A minibinder for a Prunus receptor-like kinase

The starting design is a 64-residue minibinder that lays its fourth strand alongside a strand of its target, a putative LRR receptor-like serine/threonine-protein kinase from Prunus yedoensis var. nudiflora. All structures and binding outcomes here are computed, not measured.

Target sequence: MEFLGIVCGHQHKRVTVLDLQSRQLKGRLSPHIGNLSFVRTLHLQNNSFSSNIPQEIGHLFRLRKLDLGNSFFSGDIPVNISLCSSLEYLGLVGNNLSGKLPAEIGSLSMLQVLYARTI

Starting binder sequence: MPREGYLLDEERGVWRRIRILSIDERGRARVEWLPDDREEEDRVYRRRRYIIDGERRPVFVPVN

The predicted pose of the binder on its target:
Amino acid sequence: MEFLGIVCGHQHKRVTVLDLQSRQLKGRLSPHIGNLSFVRTLHLQNNSFSSNIPQEIGHLFRLRKLDLGNSFFSGDIPVNISLCSSLEYLGLVGNNLSGKLPAEIGSLSMLQVLYARTI
Amino acid sequence: MPREGYLLDEERGVWRRIRILSIDERGRARVEWLPDDREEEDRVYRRRRYIIDGERRPVFVPVN
Repeated sequence: MEFLGIVCGHQHKRVTVLDLQSRQLKGRLSPHIGNLSFVRTLHLQNNSFSSNIPQEIGHLFRLRKLDLGNSFFSGDIPVNISLCSSLEYLGLVGNNLSGKLPAEIGSLSMLQVLYARTI
Repeated sequence: MPREGYLLDEERGVWRRIRILSIDERGRARVEWLPDDREEEDRVYRRRRYIIDGERRPVFVPVN
């Protein structure tokens, strides 16, 4: 919970790798995650997040690796994830996501690996 | 050669399962739509591009 505020702090604006996997983090993934404009790797898997994935993830135009697996993320996969045009890896499994894989995922020309629930 | 994958059905706006019947040396793929009766499961996909009906299109193919 409080890590989301820390991630958006002045000291963290230039972080390129944020690896907080398996930290028992809970609660909401803050929209302020989109302020980390230099981040290339965001590993948040194996936590207990229980919110929607914020649309602001699409602000991370340098993002290459995103892993949100094994939490309790709910709602739809935000279409704005297609704005992460450098994305190479996307991990979404082990959550409570609803809805279909957005059509816009096809525009991610750098995407190599998608770890997701079928259909 | 992969045997199945997911292709965007542009008319419906959804990713649908396909069988890949053949892929030639230029990357042209013959495909057919499969029914949506498969159970959901967690899978790893690789993104590929094939020429389907004259267009280069992304296809998500399972790795195993």

Residues named with numbers up to 64 are the binder's, and those with higher numbers are the target's. Binder Glu41, Arg43, Tyr45 and Arg47 pair backbone to backbone with target Thr118, Ala116, Leu114 and Gln112, while Asp42 forms a salt bridge with Arg117. From other strands, Trp15 rests against Leu101, Ala103 and Gly106, and Phe60 covers Ile105, Leu111 and Leu114. This design begins as the current lead, the one each mutant is made from and compared with.

What happens with valine in place of Trp15, isoleucine in place of Val44 and tryptophan in place of Phe60? Predicted binding is much weaker, and the mutant has no reliable placement. Valine probably cannot cover the surface Trp15 did, and tryptophan may crowd the Phe60 site, but the effects cannot be separated.

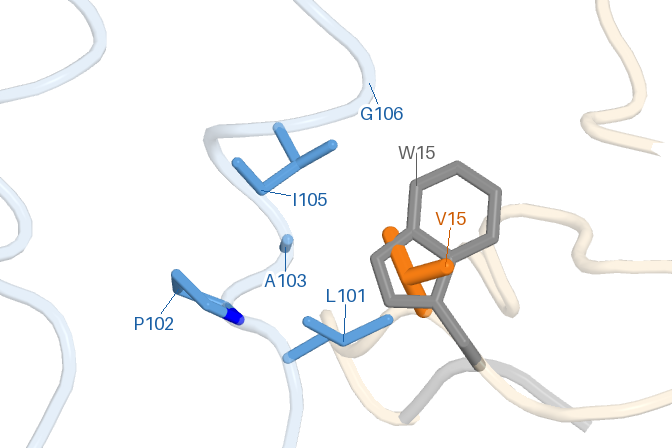
Valine in place of Trp15 near target Leu101, Ala103 and Gly106, with the old side chain gray, the new one orange and target residues blue. In every panel, a dashed line is a polar contact in that particular model; the text follows the consensus of the predictions, so the two can differ.

How does a mutant fare with tyrosine in place of Val14, glycine in place of Val44, asparagine in place of Tyr45 and lysine in place of Arg47? Predicted affinity decreases sharply, leaving the binding geometry uncertain. Flexible glycine may loosen the pairing strand, and lysine may not reproduce the hydrogen bonds from Arg47 to the backbone of Gly106 and Leu108.

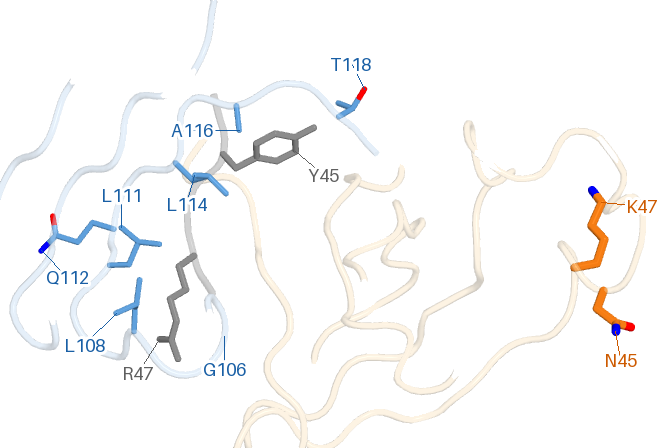
Lysine in place of Arg47 and asparagine in place of Tyr45, overlaid on the lead's pose near target Gln112 and Leu114.

What about tyrosine in place of Val14, phenylalanine in place of Arg43 and asparagine in place of Pro58? This set is predicted to destabilize the complex. Tyr14 still touches Lys100, Asn58 hydrogen-bonds to the Gly106 backbone, and Arg47 trades its bond to Leu108 for one to Leu111. Phe43 keeps the strand pairing but loses contact with Thr118, a possible source of the cost.

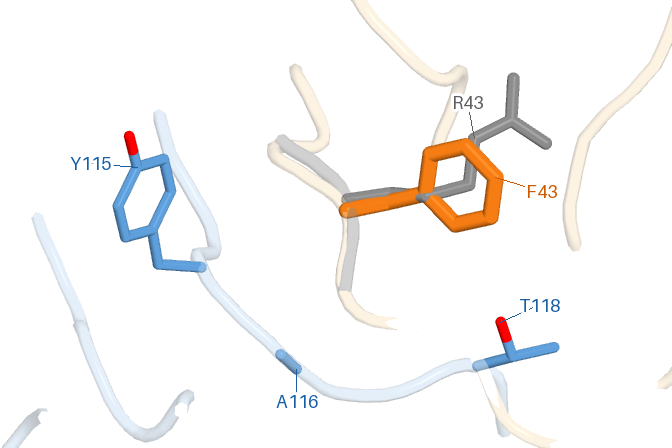
Phenylalanine in place of Arg43, beside target Tyr115, Ala116 and Thr118.

What follows from asparagine in place of Glu41, tryptophan in place of Asp42 and leucine in place of both Tyr45 and Arg47? Predicted binding is weaker. Trp42 lies against Val93 and Tyr115, but the salt bridge is gone, as is the backbone pairing with Ala116 and Thr118. The strand also slips its register, so that Leu45 pairs with Val113 and Leu47 with Leu111.

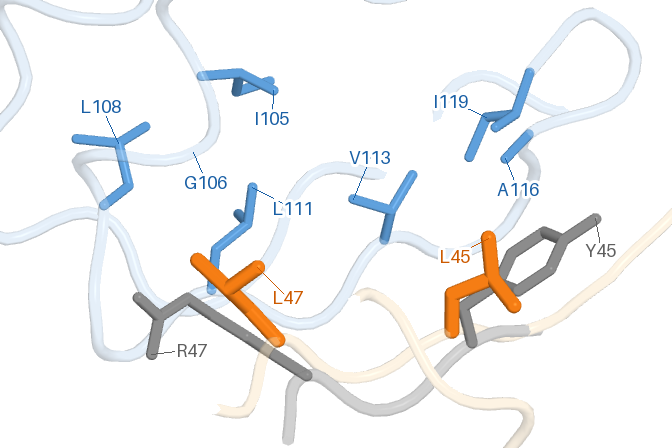
Leucine in place of Arg47 and Tyr45, with target Gly106, Leu111, Val113 and Ile119.

What is the effect of aspartate in place of Glu41 and arginine in place of both Asp42 and Val44? Predicted affinity decreases greatly, and no dependable arrangement emerges. Positive charge replaces the acid that paired with target Arg117, so repulsion is a plausible contributor.

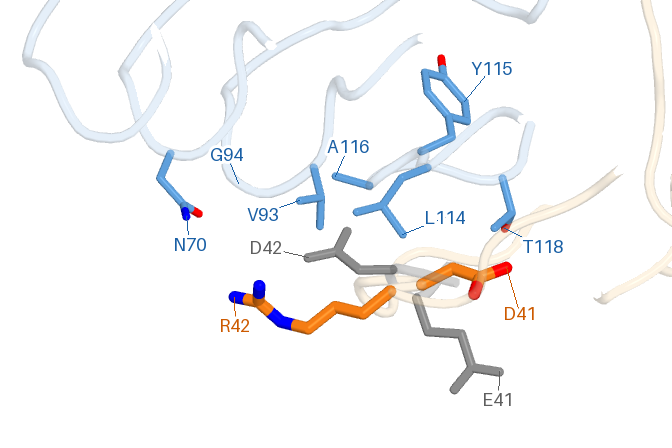
Arginine in place of Asp42 and aspartate in place of Glu41, with target Val93, Tyr115 and Thr118.

How does the binder respond to alanine in place of Leu8, leucine in place of Val14, proline in place of Glu39 and valine in place of Asp42? Its predicted binding is far weaker, and its new contacts cannot be trusted. Valine cannot form the salt bridge, and alanine may fall short of Ala103, which Leu8 reached.

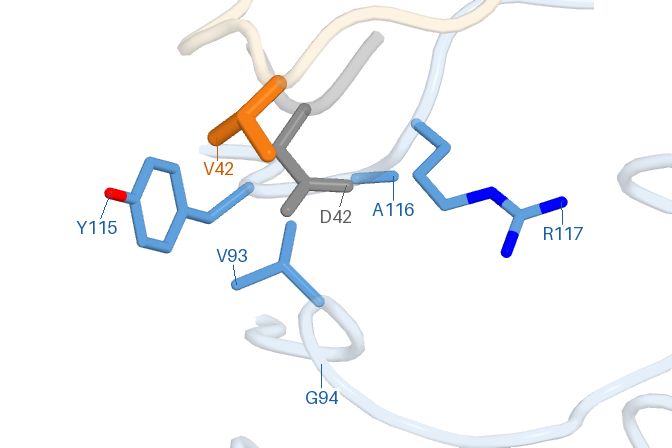
Valine in place of Asp42, near target Val93, Gly94 and Arg117.

What comes of arginine in place of Tyr6, phenylalanine in place of Tyr45 and glutamate in place of Arg47? The combination is predicted to destabilize the complex severely, with no settled binding position. Both tyrosines had touched Thr118, and a glutamate side chain cannot donate the hydrogen bonds that arginine offered the target backbone, so either site could be responsible.

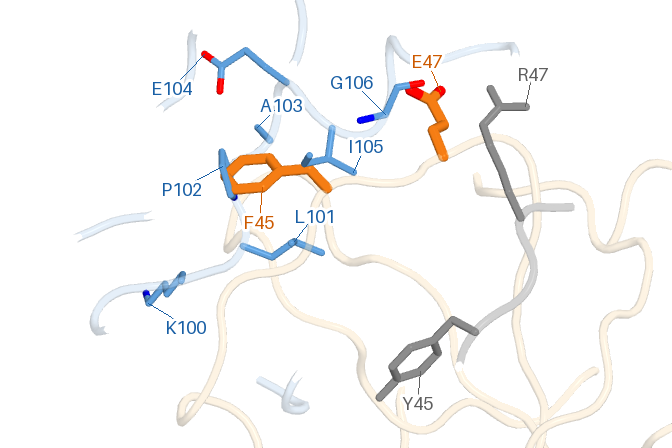
Phenylalanine in place of Tyr45 and glutamate in place of Arg47, overlaid on the lead's pose with target Lys100 through Gly106.

What if the binder has asparagine in place of Glu40, alanine in place of Asp42 and glutamine in place of Arg46? Predicted affinity decreases. Ala42 still meets Val93 but makes no salt bridge, Asn40 only grazes Arg117, and Gln46 has no lasting contact. Unchanged Glu41 also loses its hydrogen bonds to Thr118, suggesting that the hold on Arg117 steadies this loop.

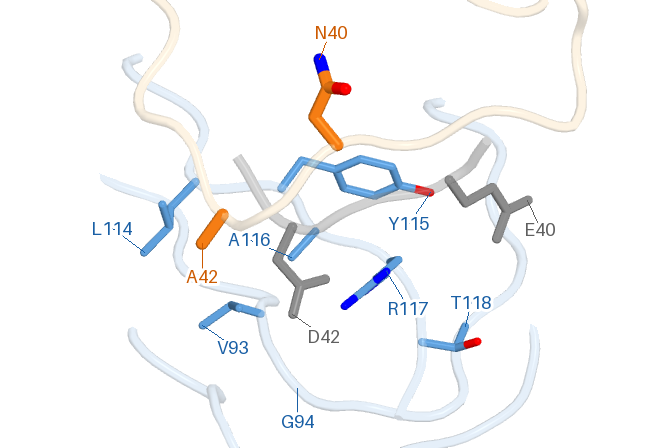
Alanine in place of Asp42 and asparagine in place of Glu40, near target Val93, Arg117 and Thr118.

How do arginine in place of Tyr6, alanine in place of Leu8 and phenylalanine in place of Tyr45 affect the design? Predicted binding is much weaker, and the binder's position becomes unclear. Disturbed packing at Thr118 and Ala103 may be the cause, though no single substitution can be blamed.

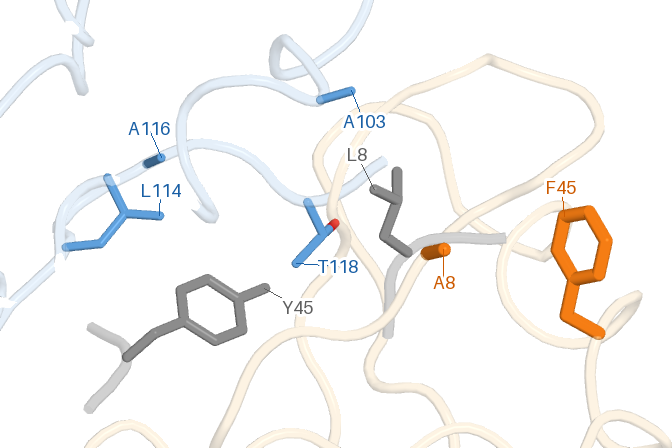
Phenylalanine in place of Tyr45 and alanine in place of Leu8, overlaid on the lead's pose near target Ala103 and Thr118.

What results from histidine in place of Arg43, glutamine in place of Tyr45 and tyrosine in place of Phe60? Predicted affinity decreases steeply, without a credible bound structure. Tyrosine may bring a poorly accommodated hydroxyl into the hydrophobic patch under Phe60, while the other substitutions replace side chains that leaned on Thr118.

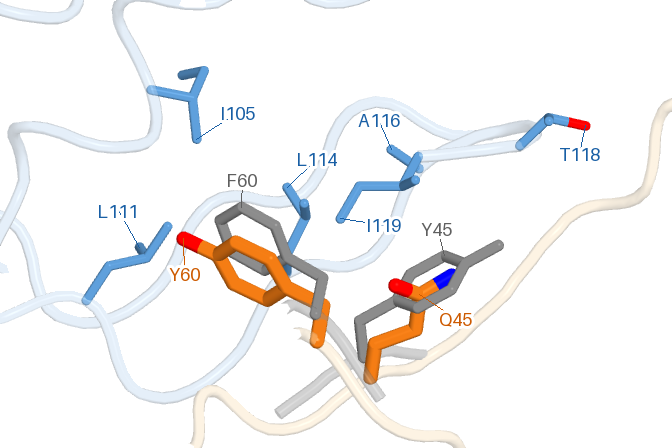
Tyrosine in place of Phe60 and glutamine in place of Tyr45, with target Ile105, Leu111, Leu114 and Thr118.

What happens with valine in place of Leu8 and glutamate in place of both Asp42 and Tyr45? The set is predicted to destabilize the complex greatly, and its contacts are unresolved. Glu42 retains the charge that suited Arg117, so the cost may lie in its extra length, in charge replacing the Tyr45 ring, or in a shorter reach toward Ala103.

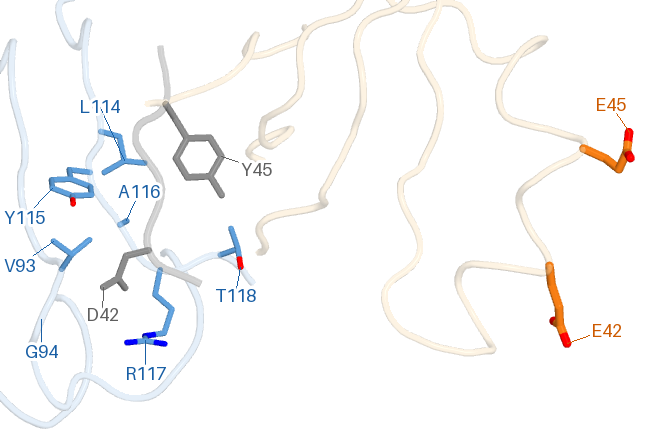
Glutamate in place of Tyr45 and Asp42, overlaid on the lead's pose near target Val93, Leu114 and Arg117.

How does a mutant fare with isoleucine in place of Val14, lysine in place of Arg38, arginine in place of Tyr45 and histidine in place of Pro58? Predicted binding is far weaker, with no trustworthy placement. Arg38 had no regular target partner, so likelier causes include losing the Tyr45 ring or crowding Gly106 with histidine.

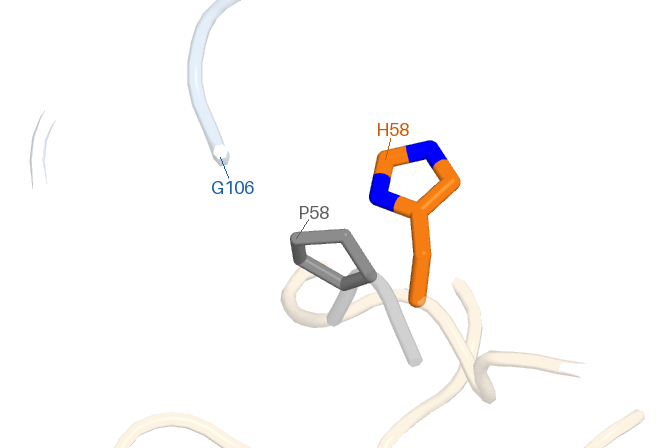
Histidine in place of Pro58, overlaid on the lead's pose beside target Gly106.

What about phenylalanine in place of Tyr6, leucine in place of Glu41 and tyrosine in place of Arg43? Predicted affinity decreases sharply, and how the partners meet is uncertain. Each original residue contacted Thr118, so changing them together may unsettle that end of the interface.

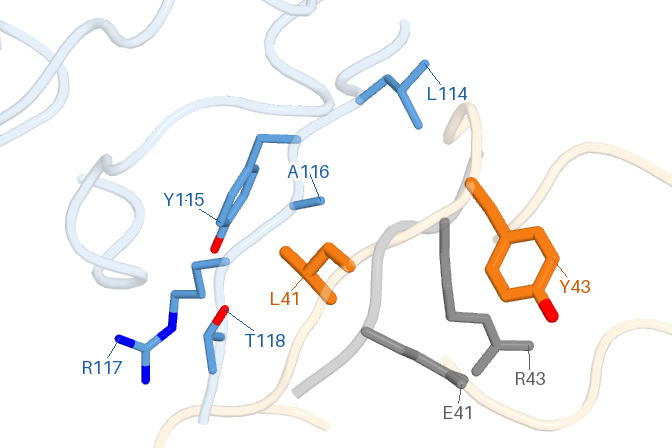
Tyrosine in place of Arg43 and leucine in place of Glu41, near target Ala116, Arg117 and Thr118.

What follows from arginine in place of both Glu10 and Asp37, isoleucine in place of Val31 and serine in place of Pro58? Predicted binding is stronger, and this mutant becomes the current lead. Ser58 only brushes Gly106, where proline had packed, and the other new residues make no sustained target contact. Arg47 switches a hydrogen bond from Leu108 to Leu111, but it also did so in the Asn58 mutant. The contacts do not explain the gain.

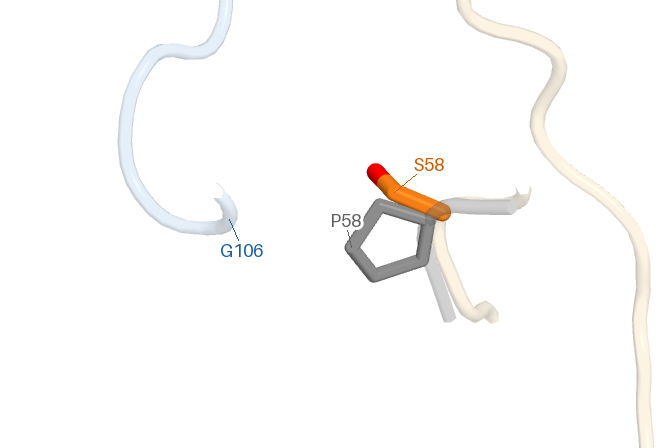
Serine in place of Pro58, beside target Gly106.

What is the effect of arginine in place of both Glu39 and Asp42, with aspartate in place of Glu41? This combination is predicted to destabilize the complex greatly, and it is dropped. Arg39 skims Thr118 as glutamate did, but Asp41 loses the hydrogen bonds to that residue. Arg42 keeps contact with Val93 while forfeiting the salt bridge, and Arg47 stops packing against Leu111. The result is consistent with Arg117 favoring an acidic partner.

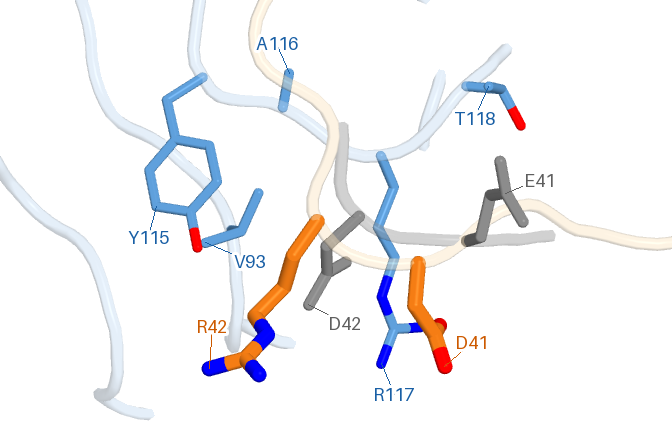
Arginine in place of Asp42 and aspartate in place of Glu41, near target Val93, Arg117 and Thr118.

What comes of arginine in place of Glu39, alanine in place of Val44 and threonine in place of Arg49? Predicted affinity increases, and all three substitutions join the current lead. Ala44 still sits against Tyr115, Arg39 remains marginal at Thr118, and position 49 stays out of steady contact. Asp42 gains a hydrogen bond to the Gly94 backbone. A smaller residue at 44 may let the strand settle closer, though its contribution is not isolated.

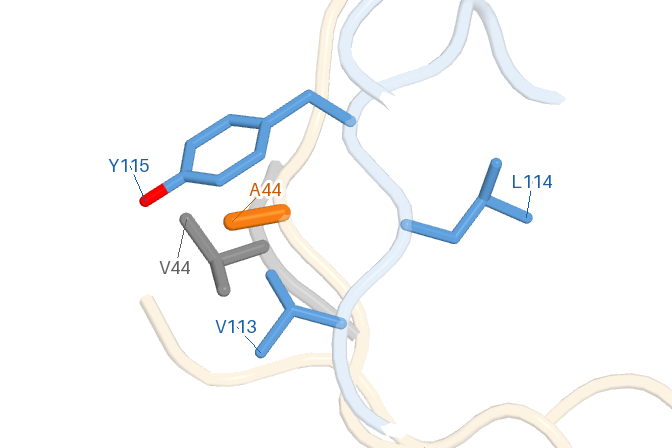
Alanine in place of Val44, with target Val113, Leu114 and Tyr115.

How does the binder respond to valine in place of Ala29, tyrosine in place of Arg46 and tryptophan in place of Tyr50? The set is predicted to stabilize the complex and is carried into the current lead. Where Arg46 hardly reached Gln112 and Val113, Tyr46 packs against Val113, plausibly because a ring suits that nonpolar side chain. Arg47 regains its hydrogen bond to Leu108, and Ser58 forms one to the Gly106 backbone. Val29 and Trp50 have no consistent target contact but could act through the fold.

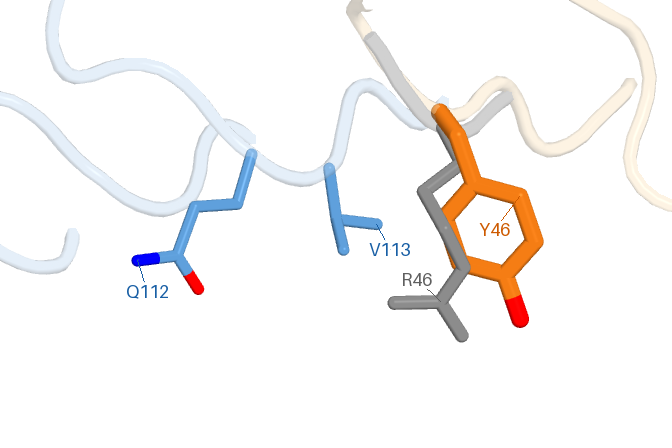
Tyrosine in place of Arg46, beside target Gln112 and Val113.

What results from leucine in place of Ala44, arginine in place of Tyr46 and glutamate in place of Arg47? Predicted binding is much weaker, with no reliable bound arrangement, so the current lead stands. The ring that met Val113 is gone, and glutamate is probably a poor partner for the backbone carbonyls of Leu108, Ser109 and Leu111, which Arg47 engaged.

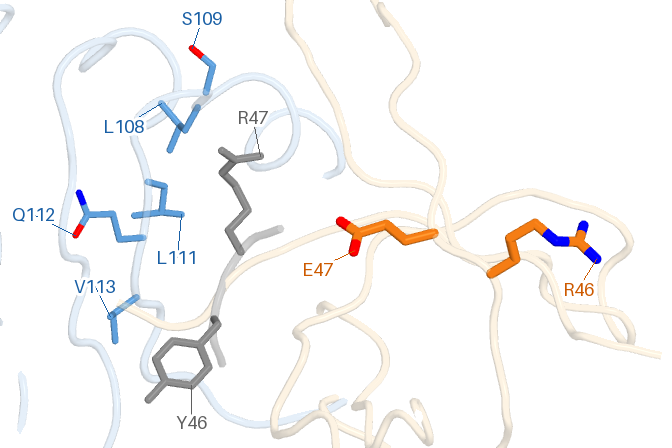
Glutamate in place of Arg47 and arginine in place of Tyr46, overlaid on the lead's pose near target Leu108, Ser109, Leu111 and Val113.

The best design overall is this one: MPREGYLLDRERGVWRRIRILSIDERGRVRIEWLPDRRREEDRAYYRRTWIIDGERRSVFVPVN

It carries Arg10, Val29, Ile31, Arg37, Arg39, Ala44, Tyr46, Thr49, Trp50 and Ser58, and its predicted binding is much stronger than the starting design's. Its interface is modelled with confidence and preserves the original strand pairing, with Tyr45 packed against Leu114 and Arg38 now reaching Ile119.

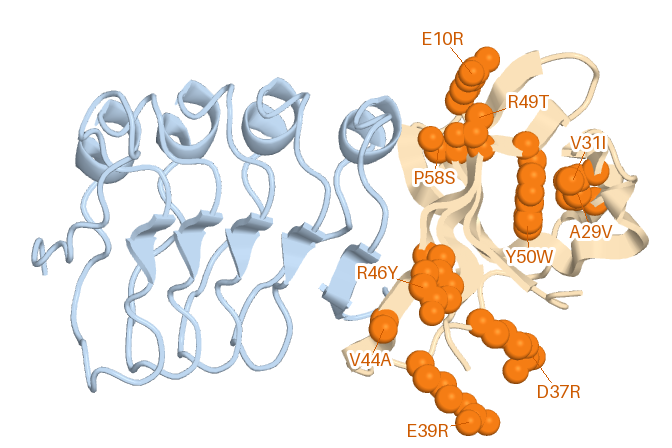
The final complex, with the target pale blue, the binder pale orange and side chains that differ from the start as orange spheres.

For this target, the predictions favor a binder that pairs with the Gln112 to Thr118 backbone through positions 41, 43, 45 and 47. They favor aspartate at 42, facing Arg117, and arginine at 47, donating hydrogen bonds to the Leu108 to Leu111 loop. The best design also keeps Glu41 and Arg43, with aromatic Trp15, Tyr45 and Phe60 covering nonpolar surface. Predicted gains accompany a small side chain at 44, an aromatic one at 46 and serine at 58, though every preference is inferred from grouped substitutions. The predictions argue against removing or reversing the charge at 42 or 47, replacing Tyr45, or disturbing Trp15 and Phe60.